# Antibody Fv designs against the zebrafish C2orf76 homolog

Target, the UPF0538 protein C2orf76 homolog of Danio rerio: MMCDRAVLTVRLVRSFEHRNFKPLVFKDVNLDQTVDEFISFVKQDISVRAGLPPPFRKFDYDTLKIIHQAHGAKTNELVMSLEDDEKLILREGCRLRACGVANETELAFFKMTDYIKFKADPHSEW

Starting Fv: VH: QVQLQESGPGLVKPSQTLSLTCSFSGFSSSISDLSFGWIRQPSGKGLEWLAHISPNDVKHYNPSLKSRLTISKDTSKNQVSLKITSVTAADTAVYFCARESSFYYTFGSWGQGTLVTVSS VL: DIQMTQSTSSLSASVGDRVTITCRASQSIGSRLNWYQQKPGKAVKLLIYWAAHLHSGVPSRFSGSGSGTDYTLTISSLQQEDFATYFCQQFRSGSWTFGQGTKLEIK

Predicted starting complex, target first:
Amino acid sequence: MMCDRAVLTVRLVRSFEHRNFKPLVFKDVNLDQTVDEFISFVKQDISVRAGLPPPFRKFDYDTLKIIHQAHGAKTNELVMSLEDDEKLILREGCRLRACGVANETELAFFKMTDYIKFKADPHSEW
Amino acid sequence: QVQLQESGPGLVKPSQTLSLTCSFSGFSSSISDLSFGWIRQPSGKGLEWLAHISPNDVKHYNPSLKSRLTISKDTSKNQVSLKITSVTAADTAVYFCARESSFYYTFGSWGQGTLVTVSS
Amino acid sequence: DIQMTQSTSSLSASVGDRVTITCRASQSIGSRLNWYQQKPGKAVKLLIYWAAHLHSGVPSRFSGSGSGTDYTLTISSLQQEDFATYFCQQFRSGSWTFGQGTKLEIK
Repeated sequence: MMCDRAVLTVRLVRSFEHRNFKPLVFKDVNLDQTVDEFISFVKQDISVRAGLPPPFRKFDYDTLKIIHQAHGAKTNELVMSLEDDEKLILREGCRLRACGVANETELAFFKMTDYIKFKADPHSEW
Repeated sequence: QVQLQESGPGLVKPSQTLSLTCSFSGFSSSISDLSFGWIRQPSGKGLEWLAHISPNDVKHYNPSLKSRLTISKDTSKNQVSLKITSVTAADTAVYFCARESSFYYTFGSWGQGTLVTVSS
Repeated sequence: DIQMTQSTSSLSASVGDRVTITCRASQSIGSRLNWYQQKPGKAVKLLIYWAAHLHSGVPSRFSGSGSGTDYTLTISSLQQEDFATYFCQQFRSGSWTFGQGTKLEIK
């Protein structure tokens, strides 16, 4: 199949510390597009998406990471693992399929500078 | 702790192909999972990025040099290579390899560099 | 492609001075900017990544700031070991470019 139609879930992460996120579902996603193209598409979609609160609409998301569930849910987890960034963060210039994105993949969409800060002191405000 | 060592010919004649190799040691995972880049510096001048290669074989090249550059990995030898075709005196420089953090887009570990001179 | 300009090629300063080095991108790069230090005979060192984040082991007197097209590296109290050449580097869109470098010299 030359053009796979994929369904992806994109979790907009407004804040790691406060677990302020919103999941969005994208249908008919072409996995042979680049990460850059998909980021642009998602940002364009959220700029005009009905029902999305303004704080989520006006945030400068720049990074996608594959969300892998740990085997067995231990708690109501969450945004994503803080591990395996080398494998799970989608690199600009890479095509989604080549970066490991498949049908029904879940992605976190966040600001890298917030992620770096959170990793250095992963204190939850919960 | 990653250690990087560039190896090159030292002297290359104009119009020939320059071949560079970077050898790695001191890492806990296969280089197939790592990202690498090549940077050069002509004498008395600034740094010029040449190319990078990522774990999923995504390659990017400096657009001004793209037609002349080839980057590759050899995971069995723990080596990354760069070839530059049709060299001229303008390709005289110190050549560095560097390990790149693919998620930060940083060159966090650099080799010491190897001088290549293009001269007849 | 995105050009990076460090308008100052050389700075003279004394130990203890506050020094600021600037870098301008030809278009907005969204904080996708790193700073490196180069000394003769030494491996190049990463100082700052993503515009403002200090790399592990880098002294706290180094800091980065900026957004959009304009970025700065600041050394709050210059030390003898800080005399070096400093490069900014952008990494937007898979094509990396360095600034020309700013050489920081002892006065």

The site centres on the target's Arg91–Glu92 loop and nearby helices. Binder residues are marked HC (heavy chain) or LC (light chain), unmarked residues are the target's, and numbering is sequential along each chain. Initially, salt bridges join HC Glu100 to Arg91, HC Arg99 to Glu86 and LC Arg32 to Glu92, while LC aromatics cover Met112, Thr113 and Ile116. All structures, and all verdicts on whether binding rises, falls or holds, come from computation rather than measurement.

## The Arg91 loop and its surroundings

HC S102N/Y105R with LC H53F leaves predicted binding unchanged from the start. HC Asn102 hydrogen-bonds to Glu86 and Arg91, where serine only grazed Glu86. However, HC Arg105 replaces packing on Arg91 with a like charge, and HC Arg99 loses its salt bridge, so gains and losses may cancel.

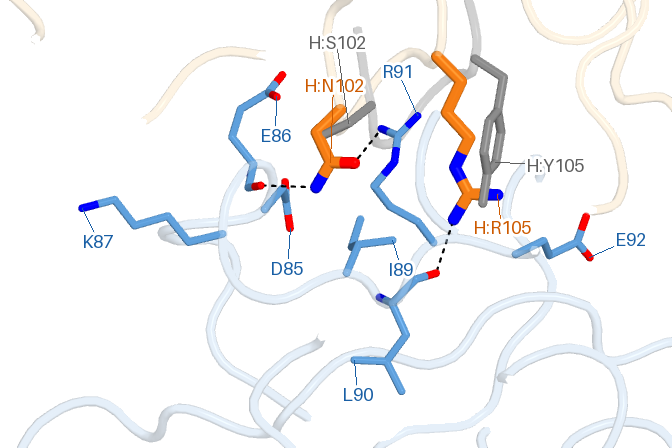
HC S102N/Y105R near Glu86, Leu90 and Arg91, with old side chains gray, new ones orange and target residues blue. These views use one predicted model apiece and draw its polar contacts as dashes; the description keeps to bonds found in a majority of the models.

The mutant HC H52W/S54E/Y105W comes out behind in the prediction. The pose shifts, every swapped position loses touch with Arg91, and LC Tyr49 leaves Ile116. The tryptophans may be too bulky here, though neither is tested alone.

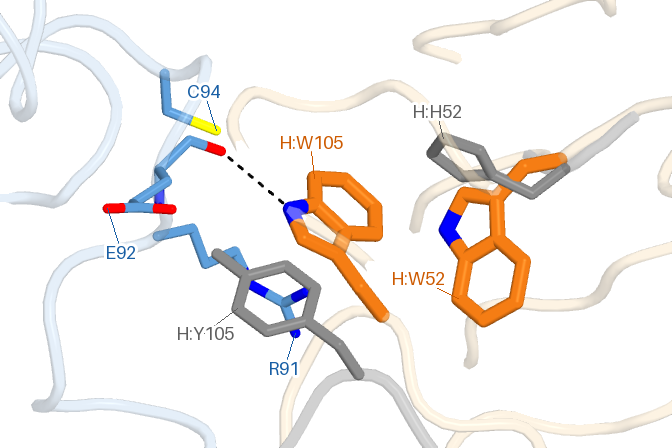
HC H52W/Y105W near Arg91, Glu92 and Cys94, with the old binder laid onto the new pose.

With HC N56L/Y104F and LC W50M, predicted binding holds steady. HC Leu56 gains packing on Lys87 and Cys99, and the HC 104 ring moves from Met112 to Ile89 and Arg91. Possibly offsetting this, LC Met50 lacks tryptophan's Thr113 contact and LC Arg32 loses its salt bridge.

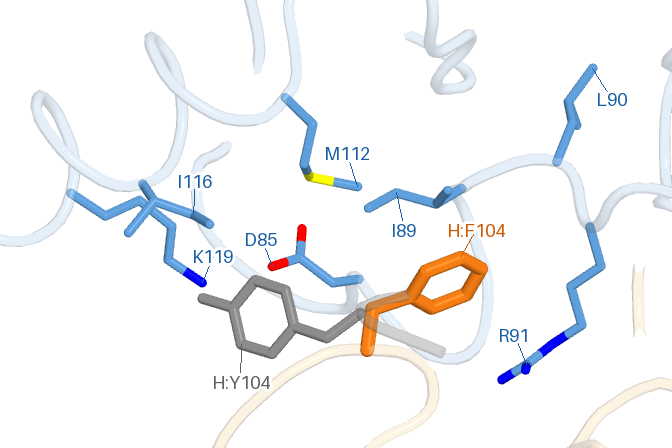
HC Y104F among Ile89, Arg91 and Met112.

## HC 103 and the acidic helix

HC F103Y ties with the start in the prediction. Phenylalanine only brushed Lys119, whereas tyrosine lies against Asp85, Glu86 and Ile89. Elsewhere, LC Ser93 loses its backbone hydrogen bond to Glu92.

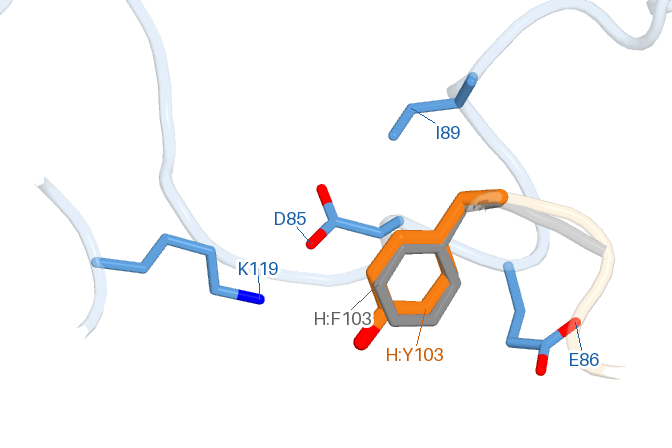
HC F103Y with Asp85, Glu86, Ile89 and Lys119.

Predicted binding is also unchanged by HC F103P. Proline settles on Asp85 and Ile89, while HC Tyr105 loses its hydrogen bond to the Glu92 backbone. The position appears to accept very different rings.

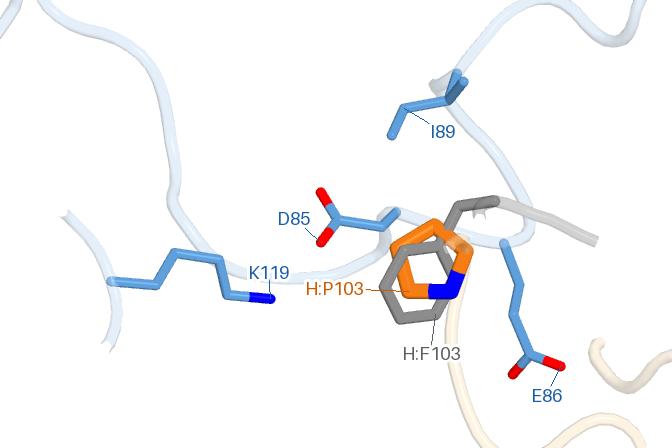
HC F103P beside Asp85 and Ile89.

## The CDR2 loops

HC S54H/V58E with LC H53F comes out slightly ahead in the prediction and becomes the running best. HC His54 packs on Arg91 as serine did, and HC Glu58 trades valine's Cys94 contact for a glancing one with Ala98. LC Phe53 keeps Thr113 and Ile116 and adds Lys117. Its nonpolar ring plausibly suits this patch, although the same swap brought no net gain in earlier company.

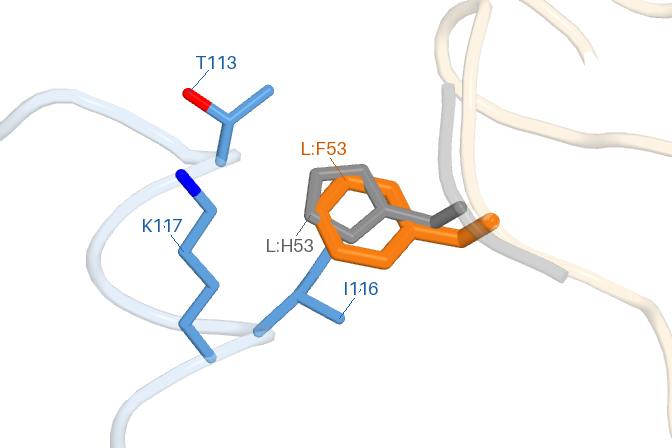
LC H53F against Thr113, Ile116 and Lys117.

For HC H54K/P55K/N56W, predicted binding is sharply reduced. HC Lys54 puts a positive charge beside Arg91, where histidine had packed. HC Lys55 bonds to the Lys87 backbone, and HC Trp56 spreads over Arg91, Cys94, Ala98 and Cys99, but HC His60, Phe103 and Tyr104 lose contacts. Repulsion and crowding may both contribute.

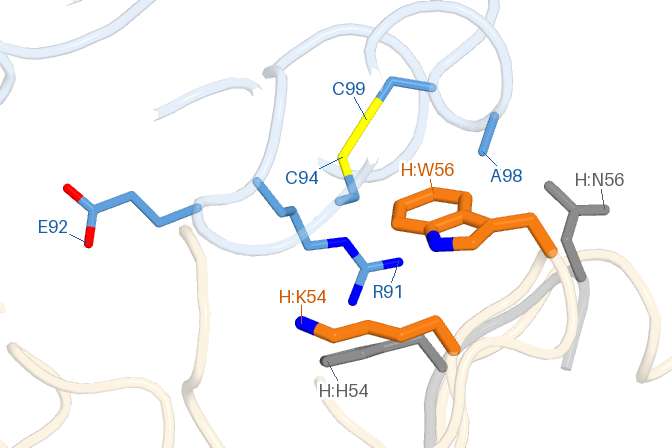
HC H54K/N56W near Arg91, Cys94, Ala98 and Cys99.

## CDR-H3 and neighbouring loops

HC H54S/S102G/Y105F matches the running best in the prediction. HC Ser54 hardly reaches Arg91, and HC Gly102 stays marginal. Lacking a hydroxyl, HC Phe105 forfeits hydrogen bonds to the Leu90 and Glu92 backbone, but it keeps Arg91 and adds Ile89, which may compensate.

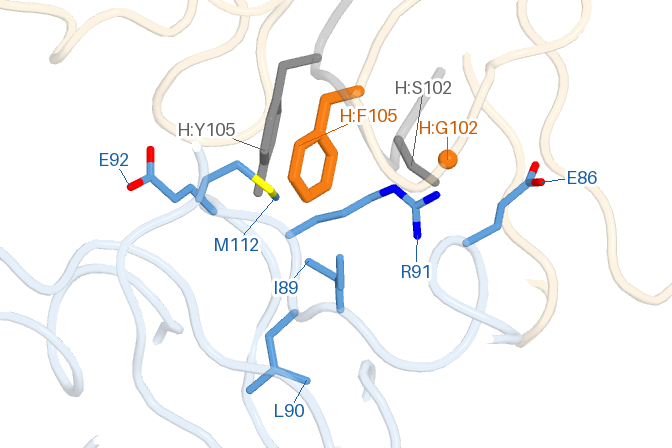
HC S102G/Y105F near Glu86, Ile89, Arg91 and Glu92.

The swap HC S102H preserves predicted binding. Histidine packs and hydrogen-bonds with Glu86 and Arg91, which serine merely skimmed. Loss of the LC Arg32 salt bridge to Glu92 may offset this.

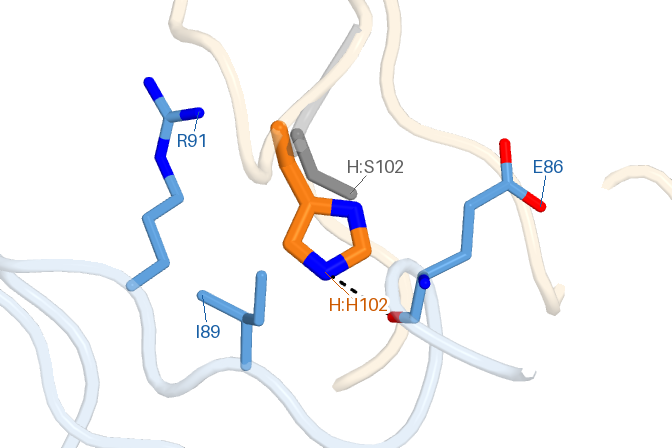
HC S102H with Glu86, Ile89 and Arg91.

HC K59T/F103P with LC H55Q makes no appreciable difference to the prediction. HC 59 and LC 55 have no lasting target contact before or after. HC 103 moves from Asp85, Glu86 and Ile89 to Ile116, which HC Tyr104 releases.

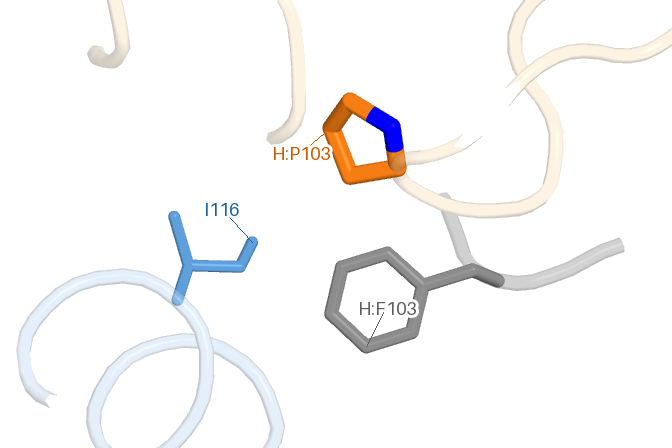
HC F103P beside Ile116, with the old binder laid onto the new pose.

Predicted binding stays level with HC S101P/F103P and LC H55Q. Here HC Pro103 retains phenylalanine's partners, Asp85, Glu86 and Ile89. HC Pro101 only just reaches Glu86, and LC Gln55 stays clear of the target.

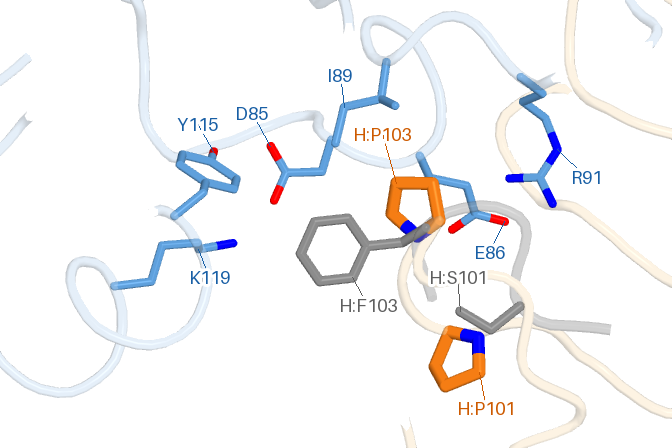
HC S101P/F103P near Asp85, Glu86 and Ile89.

HC D33E/F103P with LC S93G improves predicted binding, and this mutant becomes the running best. The longer HC Glu33 grazes Lys87, and HC Pro103 keeps Asp85 and Glu86. LC Gly93 restores a backbone hydrogen bond to Glu92 that serine had lost, and LC Arg32 now also packs on Glu92. Glycine's flexibility may help the loop settle, but no swap can be credited individually.

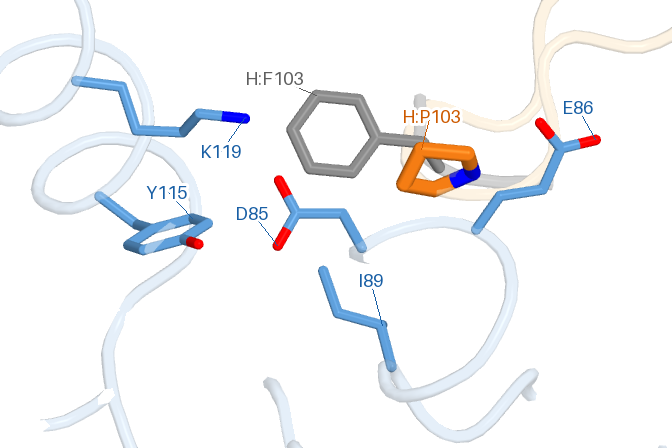
HC F103P with Asp85, Glu86 and Ile89.

HC S101D leaves the prediction where it was. Neither side chain makes steady contact with the target. Elsewhere, HC Glu58 gains a salt bridge to Arg95, and HC Asn56 exchanges its Ala98 hydrogen bond for packing.

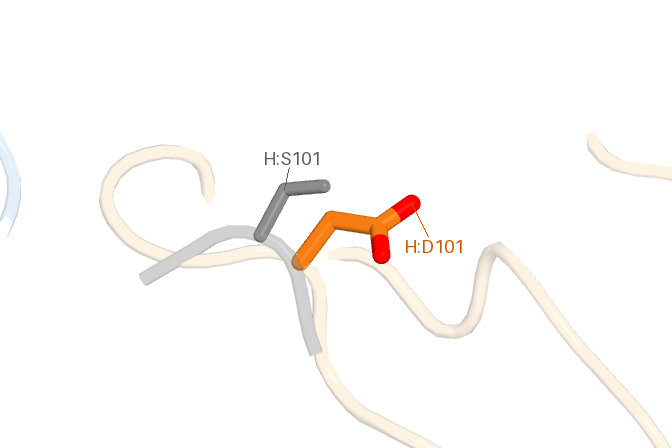
HC S101D, with no target residue close enough to draw.

## The Glu86 and Glu92 flanks

HC P55L/Y104L with LC G93N comes out even in the prediction. HC Leu55 reaches Glu86 and Lys87, which proline did not, and LC Asn93 keeps the backbone bond to Glu92. HC Leu104 abandons tyrosine's Met112 and Ile116 contacts for Asp85, Glu86 and Ile89, while HC Pro103 loses Asp85.

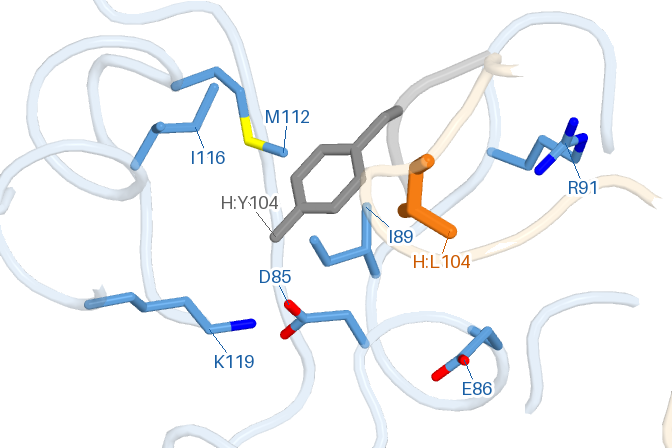
HC Y104L among Asp85, Glu86, Ile89, Met112 and Ile116.

With HC N56Y and LC R32E/R92K, predicted binding is reduced. LC Glu32 replaces the salt bridge to Glu92 with a negative charge near both Glu92 and Asp62, a likely source of repulsion. HC Tyr56 also drops the hydrogen bond to Ala98, and LC Gly93 drops its bond to Glu92. LC 92 remains peripheral.

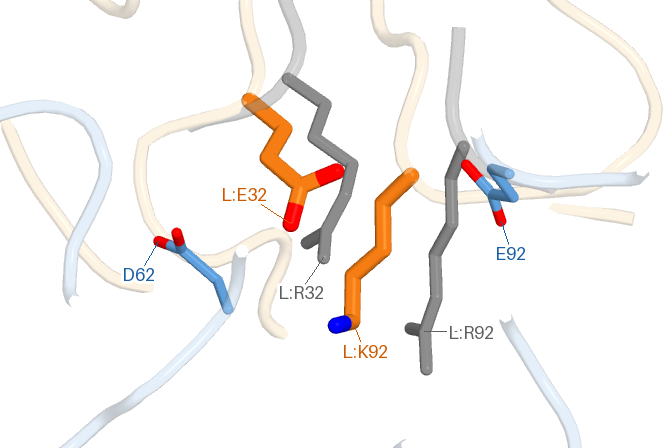
LC R32E/R92K near Asp62 and Glu92.

HC P55L alone comes out ahead in the prediction and is carried forward. Leucine rests against Glu86, presumably along its aliphatic stem, where proline had no steady contact. This apparently outweighs a lost hydrogen bond from HC His54 to Arg91. It also suggests that HC Y104L, LC G93N or both masked the benefit earlier.

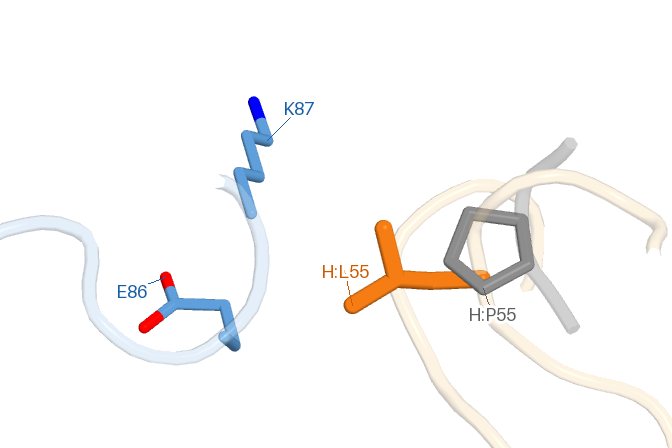
HC P55L beside Glu86 and Lys87.

## The whole interface

The best design carries HC D33E/S54H/P55L/V58E/F103P and LC H53F/S93G. Its predicted binding is greatly improved over the start, and its interface is modelled with confidence.

Final Fv: VH: QVQLQESGPGLVKPSQTLSLTCSFSGFSSSISELSFGWIRQPSGKGLEWLAHIHLNDEKHYNPSLKSRLTISKDTSKNQVSLKITSVTAADTAVYFCARESSPYYTFGSWGQGTLVTVSS VL: DIQMTQSTSSLSASVGDRVTITCRASQSIGSRLNWYQQKPGKAVKLLIYWAAFLHSGVPSRFSGSGSGTDYTLTISSLQQEDFATYFCQQFRGGSWTFGQGTKLEIK

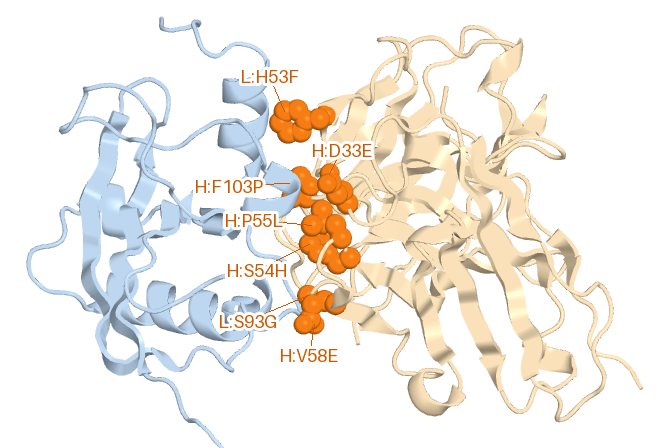
The final complex, with the target pale blue, the binder pale orange and side chains that differ from the start as orange spheres.

The predictions favor complementary charges at the central loop, with HC Glu100 facing Arg91 and LC Arg32 facing Glu92. HC His52, His54 and Tyr105 surround Arg91, although HC 54 and 105 tolerate some alternatives. Hydrogen bonds run from the LC Gly93 backbone to Glu92, and from HC Asn56 and His60 to the backbone of Ala98 and Gly93, respectively.

On the helices, the predictions favor nonpolar packing. Leucine at HC 55, against Glu86, is the only swap shown to help by itself. Proline fits at HC 103 but is neutral alone. Aromatics at HC 104 and LC 49, 50 and 53 cover the surface from Met112 to Lys117.

The mutants that fall behind in the prediction argue against an acid at LC 32, lysines at HC 54 and 55, tryptophans at HC 52 and 105, and large aromatics at HC 56, though each appears only alongside other swaps. Extra contacts at HC 102 bring no net predicted gain, so a new contact is best weighed against what the rest of the interface gives up.